# Mutations in a nanobody designed against ribosomal protein uS15

The target is the small ribosomal subunit protein uS15 from Spiroplasma: MDEKTYESLIKEFRLNDKDTGSTAVQIINLTRRILELTEHVKVQKKDVPAKRTLLKLVATRKTYLKYLKTQSLDKYSYEDLIKALGLKR

The starting nanobody, numbered sequentially along its chain, is: QVQLQESGGGLVEAGGSLRLSCLGSGLTSGIFIMGWFRQAPGKEREFVASIGLRSGSTNYADSVKGRFTISRDNAKNTVYLQMSSLKPEDTAVYYCAGATILGWSVWGQGTQVTVSS

Predicted complex (target, then binder):
Amino acid sequence: MDEKTYESLIKEFRLNDKDTGSTAVQIINLTRRILELTEHVKVQKKDVPAKRTLLKLVATRKTYLKYLKTQSLDKYSYEDLIKALGLKR
Amino acid sequence: QVQLQESGGGLVEAGGSLRLSCLGSGLTSGIFIMGWFRQAPGKEREFVASIGLRSGSTNYADSVKGRFTISRDNAKNTVYLQMSSLKPEDTAVYYCAGATILGWSVWGQGTQVTVSS
Repeated sequence: MDEKTYESLIKEFRLNDKDTGSTAVQIINLTRRILELTEHVKVQKKDVPAKRTLLKLVATRKTYLKYLKTQSLDKYSYEDLIKALGLKR
Repeated sequence: QVQLQESGGGLVEAGGSLRLSCLGSGLTSGIFIMGWFRQAPGKEREFVASIGLRSGSTNYADSVKGRFTISRDNAKNTVYLQMSSLKPEDTAVYYCAGATILGWSVWGQGTQVTVSS
């Protein structure tokens, strides 16, 4: 995920201009890291620590997604975010 | 599958107006921003305008600010580009595009806009 795409996605889902830590922002940040690390392990297939980190990030994102799904949000829904990220329900 | 279909292009005299439409289909696309780009013969494709699908936030190239307006009808899955005060320099093929987490990766086939002097 390039920087312009990341900034646009954050702008779409942040609660306000000062939001750096909301659940949606954290999920976007995890997704950027997951995408980057996924490409890394495709090239560096023997990097076991990177593969372990990737699995941890995916599990952490799943936990945050589960939490977001239970929240009643005014600006966006769980479905809006998973659609934008290309994730399944 | 995501498909973008532009319409509304044509020939118009300088100072005139046109409204371009972009119909999107395929609700599972991951598109979170829609926009318009244009490409004149022998030139690079350039950004024109964009709109965030959740926020409605708009952005415009400096060359079109005050003359072009991007808007969206959520009920129709349609994005519009209202072009006013058209100049011969606006002559180009106009492309509807969608941004995903992979960048501007979904493109329509384009519609020709020709502005005569």

All structures and outcomes below are computational predictions, and none comes from an experiment.

Step 1. With L27W+F32Q+G103H, predicted binding drops sharply from the starting design, which serves as the template. In the binder's CDR1, Leu27 has no stable contact while Phe32 rests against target Thr5, Ser8, Leu9 and Glu12; in CDR3, Gly103 grazes Thr5. The variant cannot be placed confidently. Losing the aromatic ring is a plausible cause, but the mutations are not separated.

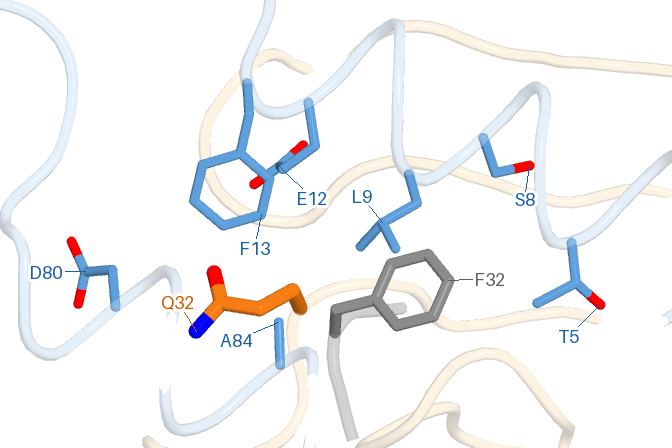
F32Q near target Thr5, Ser8, Leu9 and Glu12, with the old side chain gray, the new one orange and target residues blue. In every panel, a dashed line is a polar contact in that particular model; some don't hold up in repeat predictions, and the text doesn't count them.

Step 2. The T100Q variant is predicted to bind less tightly than the template. At this CDR3 position, threonine and glutamine both only brush target Thr5, so the contacts do not explain the decline.

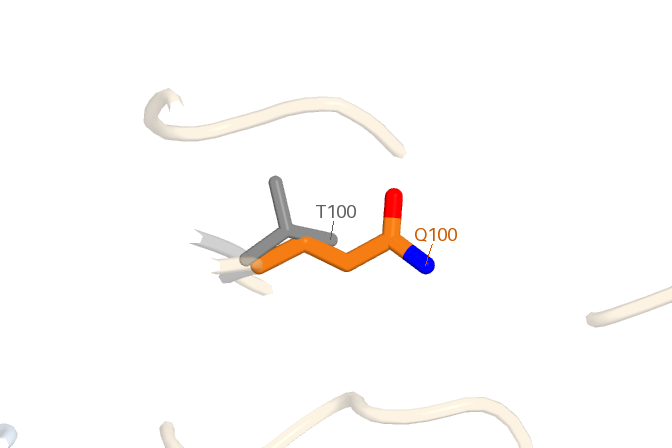
T100Q, with no target residue close enough to be drawn.

Step 3. If G103Q is made alone, binding is likely to be much poorer. The glancing contact with target Thr5 gives way to an uncertain binding mode. Glycine may be needed for its small size or backbone freedom, which would also fit the histidine result in step 1.

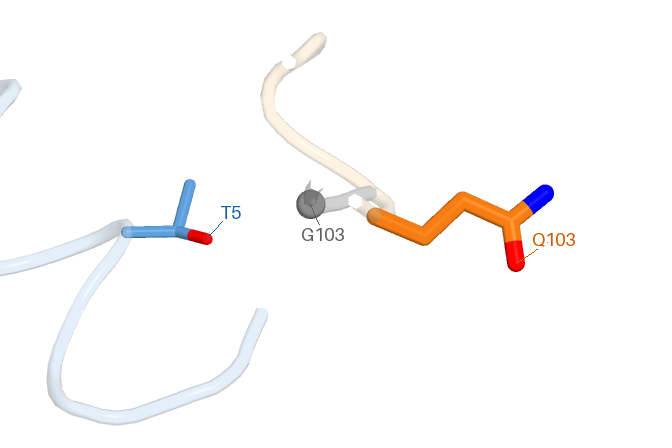
G103Q beside target Thr5.

Step 4. The modelled interaction suffers greatly with I101S. In CDR3, Ile101 lies against a hydrophobic patch formed by target Met1, Leu35 and Leu85. Serine, with which no reliable complex emerges, is probably too small and polar to cover these side chains.

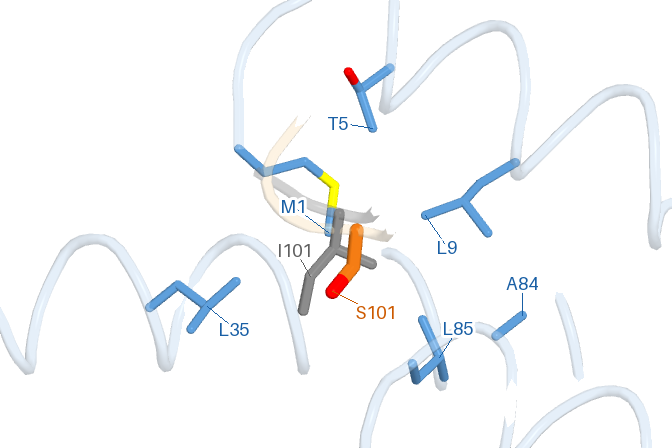
I101S among target Met1, Leu35 and Leu85.

Step 5. With G30A+S55R+T100L, predicted binding falls steeply, and the binder's placement becomes uncertain. In the template, Gly30 of CDR1 skims target Lys83 and Ala84, Thr100 skims Thr5, and Ser55 of CDR2 hydrogen-bonds to Glu12 through both backbone and side chain. Arginine complements the charge of glutamate but may be too long to reproduce this arrangement, although any of the mutations could be responsible.

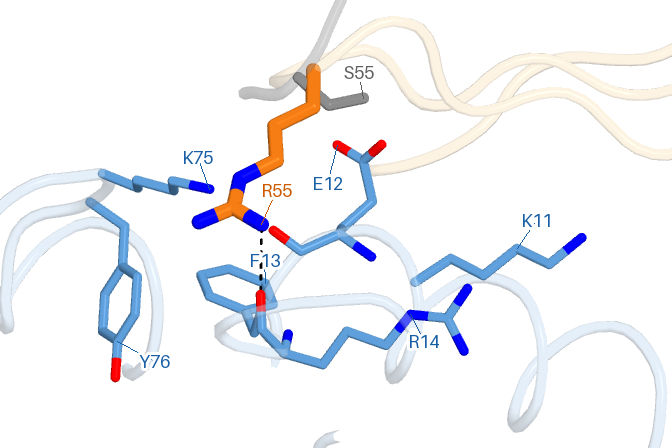
S55R near target Lys11, Glu12 and Phe13.

Step 6. The F32M variant is expected to bind far less tightly than the template. Methionine preserves hydrophobicity, yet the fit against target Thr5, Ser8, Leu9 and Glu12 is replaced by no dependable structure. This helical surface seems to need the breadth and rigidity of a ring.

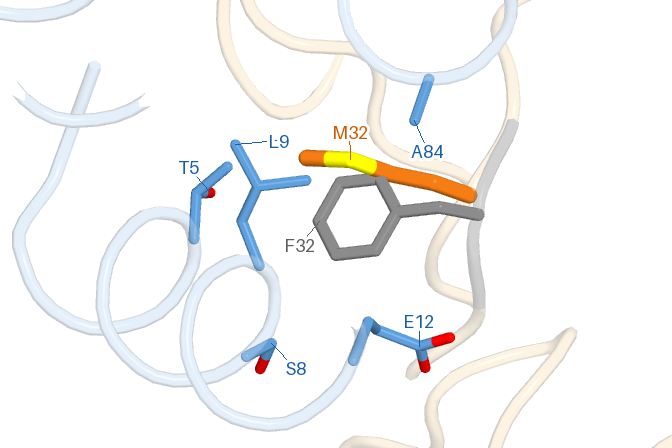
F32M facing target Thr5, Ser8, Leu9 and Glu12.

Step 7. If R54S is made, predicted binding is comparable, and the template is retained. In CDR2, Arg54 donates hydrogen bonds to the backbone of target Glu12 and Lys75 and lies against Glu12, Phe13 and Tyr76. Serine keeps only the packing on Glu12 and the bond that its own backbone makes to that residue. Meanwhile, binder Phe32 reaches Ala84 and the Leu53 backbone bonds to Glu12. These gains may offset the losses, or the arginine may contribute little overall.

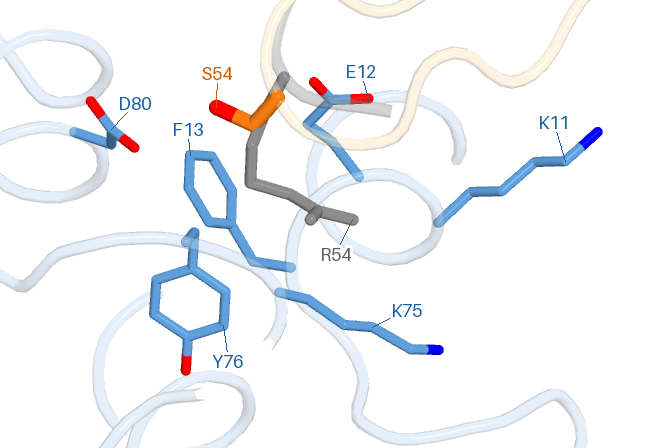
R54S near target Glu12, Phe13, Lys75 and Tyr76.

Step 8. The modelled interaction benefits from S29Y+S55T+I101V, which becomes the template. Ser29 in CDR1 has no lasting contact, whereas tyrosine lies along target Ile82, Lys83, Gly86 and Leu87 and hydrogen-bonds to the backbone of Ile82 and Leu87. Thr55 keeps the serine's bonds to Glu12 and adds packing, and Val101 still covers Met1, Leu35 and Leu85. The extra contacts of binder Phe32 and Leu53 seen in step 7 reappear. Tyrosine makes the most visible addition, but the gain belongs to the combination.

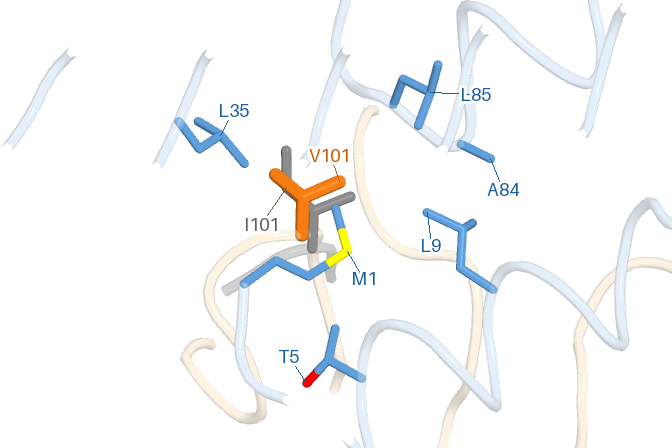
I101V against target Met1, Leu35 and Leu85.

Step 9. With I33L, predicted binding rises, and the mutation is carried forward. Both isomers at this CDR1 position pack against target Ser8, but binder Leu102 in CDR3 now also meets target Leu35. Moving the side-chain branch may let the neighbouring loops settle more closely.

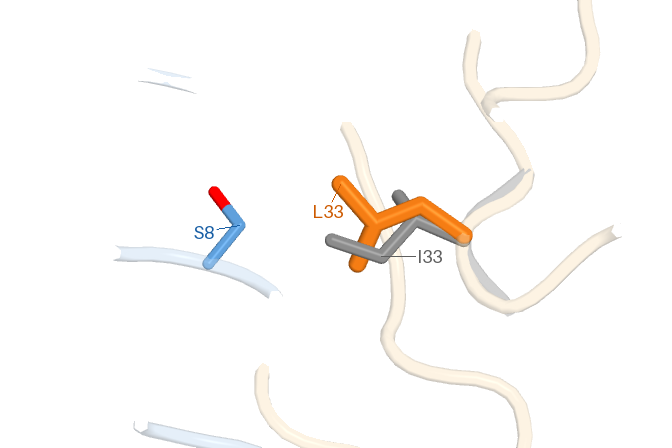
I33L beside target Ser8.

Step 10. The F32V variant is predicted to bind much less tightly than the template. Valine retains target Leu9 and Ala84 but loses Thr5 and Ser8. Binder residues 54 and 55 also lose hydrogen bonds to Glu12, and a new contact between framework Phe47 and target Lys4 does not compensate. The ring thus appears to help hold CDR2 in position.

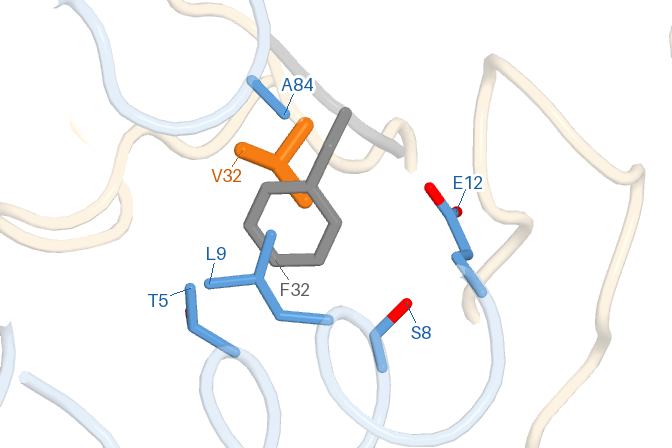
F32V near target Thr5, Ser8, Leu9 and Ala84.

Step 11. If S57Y is made, binding is likely to be similar, so the template keeps its serine. Either residue at this CDR2 position hydrogen-bonds to target Lys11, and tyrosine also leans against it. Extra contact with a flexible lysine may be worth little.

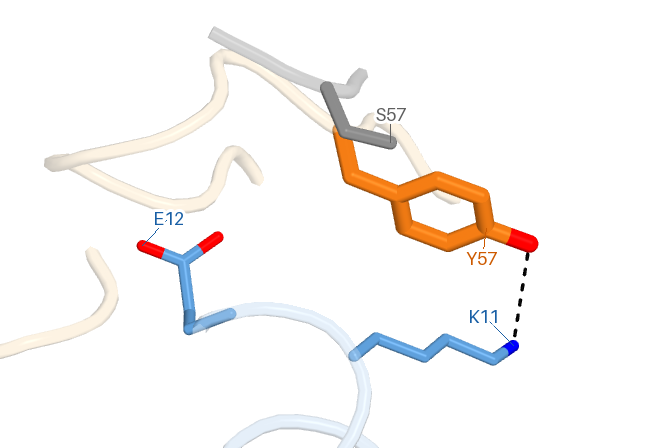
S57Y near target Lys11 and Glu12.

Step 12. The computed interaction suffers heavily with Y29D+G30R+G52L, for which no trustworthy arrangement is found. In the template, Tyr29 covers target Lys83, Gly86 and Leu87, Gly30 forms a backbone-to-backbone hydrogen bond with Lys83, and Gly52 in CDR2 grazes Glu12. Removing the ring and crowding either glycine site are all possible causes.

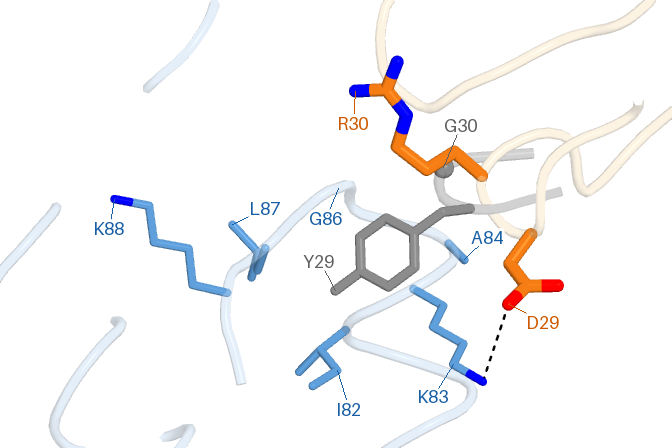
Y29D+G30R near target Lys83, Gly86 and Leu87.

Step 13. With G52S+R54G+L102F, predicted binding drops markedly. Ser52 gains a hydrogen bond to target Glu12, but Gly54 gives up the arginine's hydrogen bonds and its packing on Phe13, Tyr76 and Asp80. Phe102 meets Leu35 as leucine does, while binder Leu33 loses Ser8. Since serine at position 54 is tolerated in step 7, the loss of arginine alone may not account for the decline.

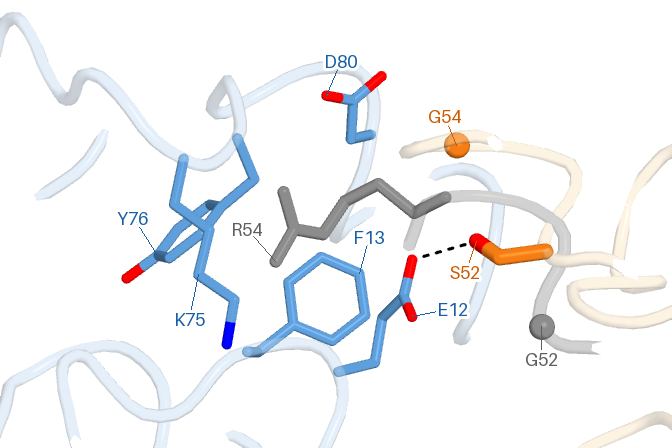
G52S+R54G near target Glu12, Phe13, Tyr76 and Asp80.

Step 14. The R54L variant is predicted to bind more tightly and becomes the template. Leucine keeps the bond from its own backbone to target Glu12 and the packing on Glu12, Phe13, Tyr76 and Asp80. It forfeits the arginine's bonds to the target backbone, and binder Leu102 loosens from Leu35. A compact nonpolar group probably suits this partly aromatic site because it avoids the cost of desolvating a charge.

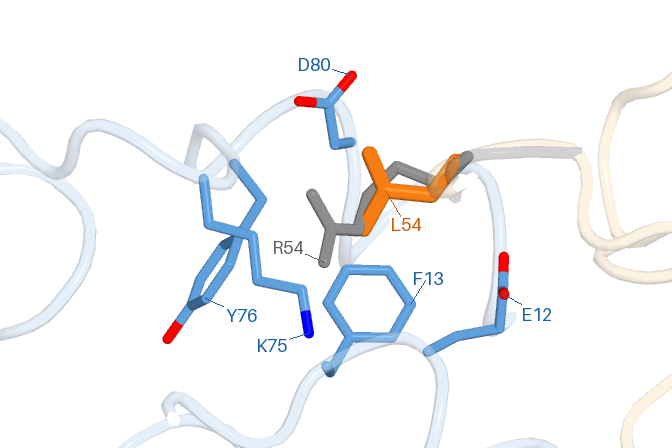
R54L against target Glu12, Phe13, Tyr76 and Asp80.

Step 15. If G52N is made, binding is expected to be far poorer. Gly52 only just reaches target Glu12, yet asparagine leaves the complex without a confident structure. Together with the leucine and serine variants, this suggests that CDR2 has little room for a side chain here.

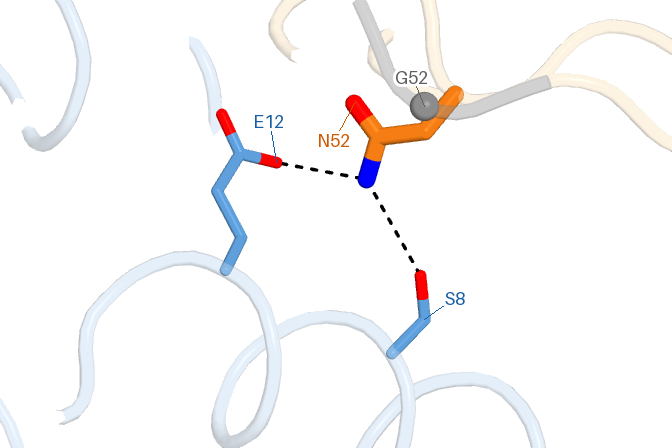
G52N near target Ser8 and Glu12.

Step 16. The predicted interaction suffers severely with G30L+V101L+L102M, and the binder has no well-defined position. The mutations replace the glycine bonded to target Lys83, the valine covering Met1, Leu35 and Leu85, and a leucine in marginal contact with Leu35. Every combination that replaces Gly30 fares badly, which hints at tight spacing, but that change is never tested alone.

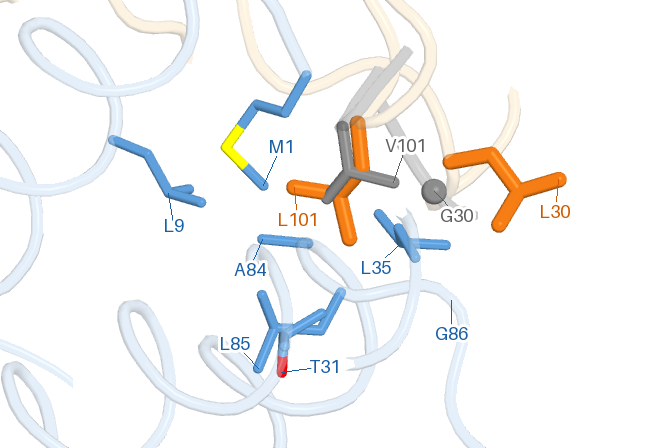
G30L+V101L near target Met1, Leu35, Ala84 and Leu85.

Step 17. With L33G+L54R+S57T, modelled binding drops, and the template stands. Gly33 loses the packing on target Ser8, and Thr57 loses the serine's faint contacts with Lys11 and Glu12. Arg54 restores the hydrogen bonds to the target backbone but reverses the gain-producing mutation of step 14, so it probably shares in the decline.

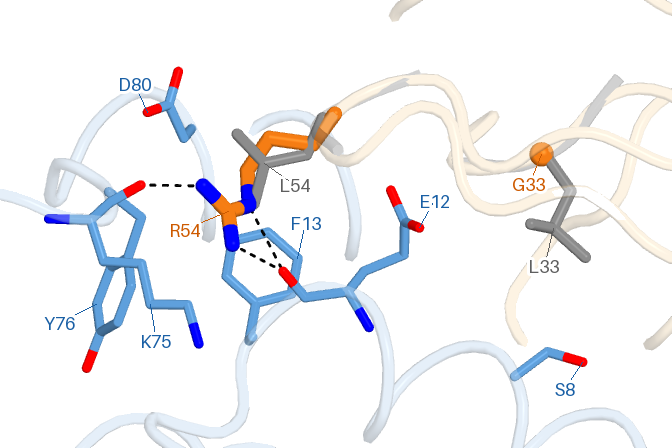
L33G+L54R near target Ser8, Glu12, Phe13 and Tyr76.

The best design is the template from step 14, carrying S29Y+I33L+R54L+S55T+I101V. Its interface is modelled with confidence, and its predicted binding is far better than that of the starting design.

Its sequence is: QVQLQESGGGLVEAGGSLRLSCLGSGLTYGIFLMGWFRQAPGKEREFVASIGLLTGSTNYADSVKGRFTISRDNAKNTVYLQMSSLKPEDTAVYYCAGATVLGWSVWGQGTQVTVSS

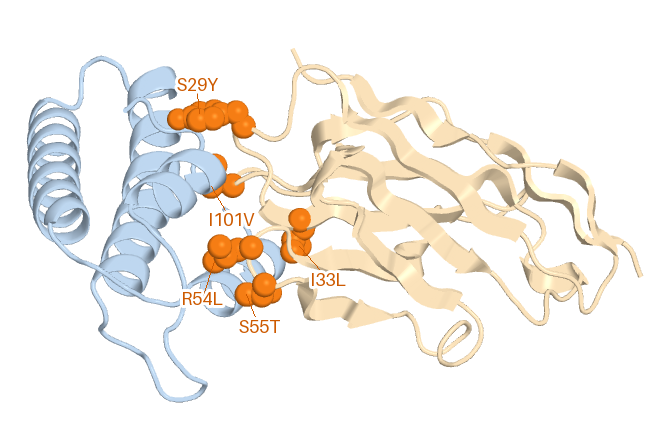
The final complex, with the target pale blue, the binder pale orange and side chains that differ from the start shown as orange spheres.

The predictions favor a binder that combines close hydrophobic packing with hydrogen bonds around target Glu12. Binder position 32 calls for phenylalanine against target Thr5, Ser8, Leu9 and Ala84, with leucine beside it at 33. Position 101 suits valine or isoleucine against Met1, Leu35 and Leu85. In CDR2, the backbone of residues 53 to 55 bonds to Glu12, supported by a small hydroxyl-bearing residue at 55, while leucine at 54 covers Phe13 and Tyr76. Tyrosine at 29 extends the interface to the target's C-terminal loop, although its benefit is seen only in combination.

The changes to avoid are a non-aromatic residue at 32, a small polar residue at 101, glutamine at 100, and side chains in place of Gly52, Gly103 or, less certainly, Gly30. Additional hydrogen bonds do not by themselves improve predicted binding, and at position 54 the models prefer a nonpolar fit.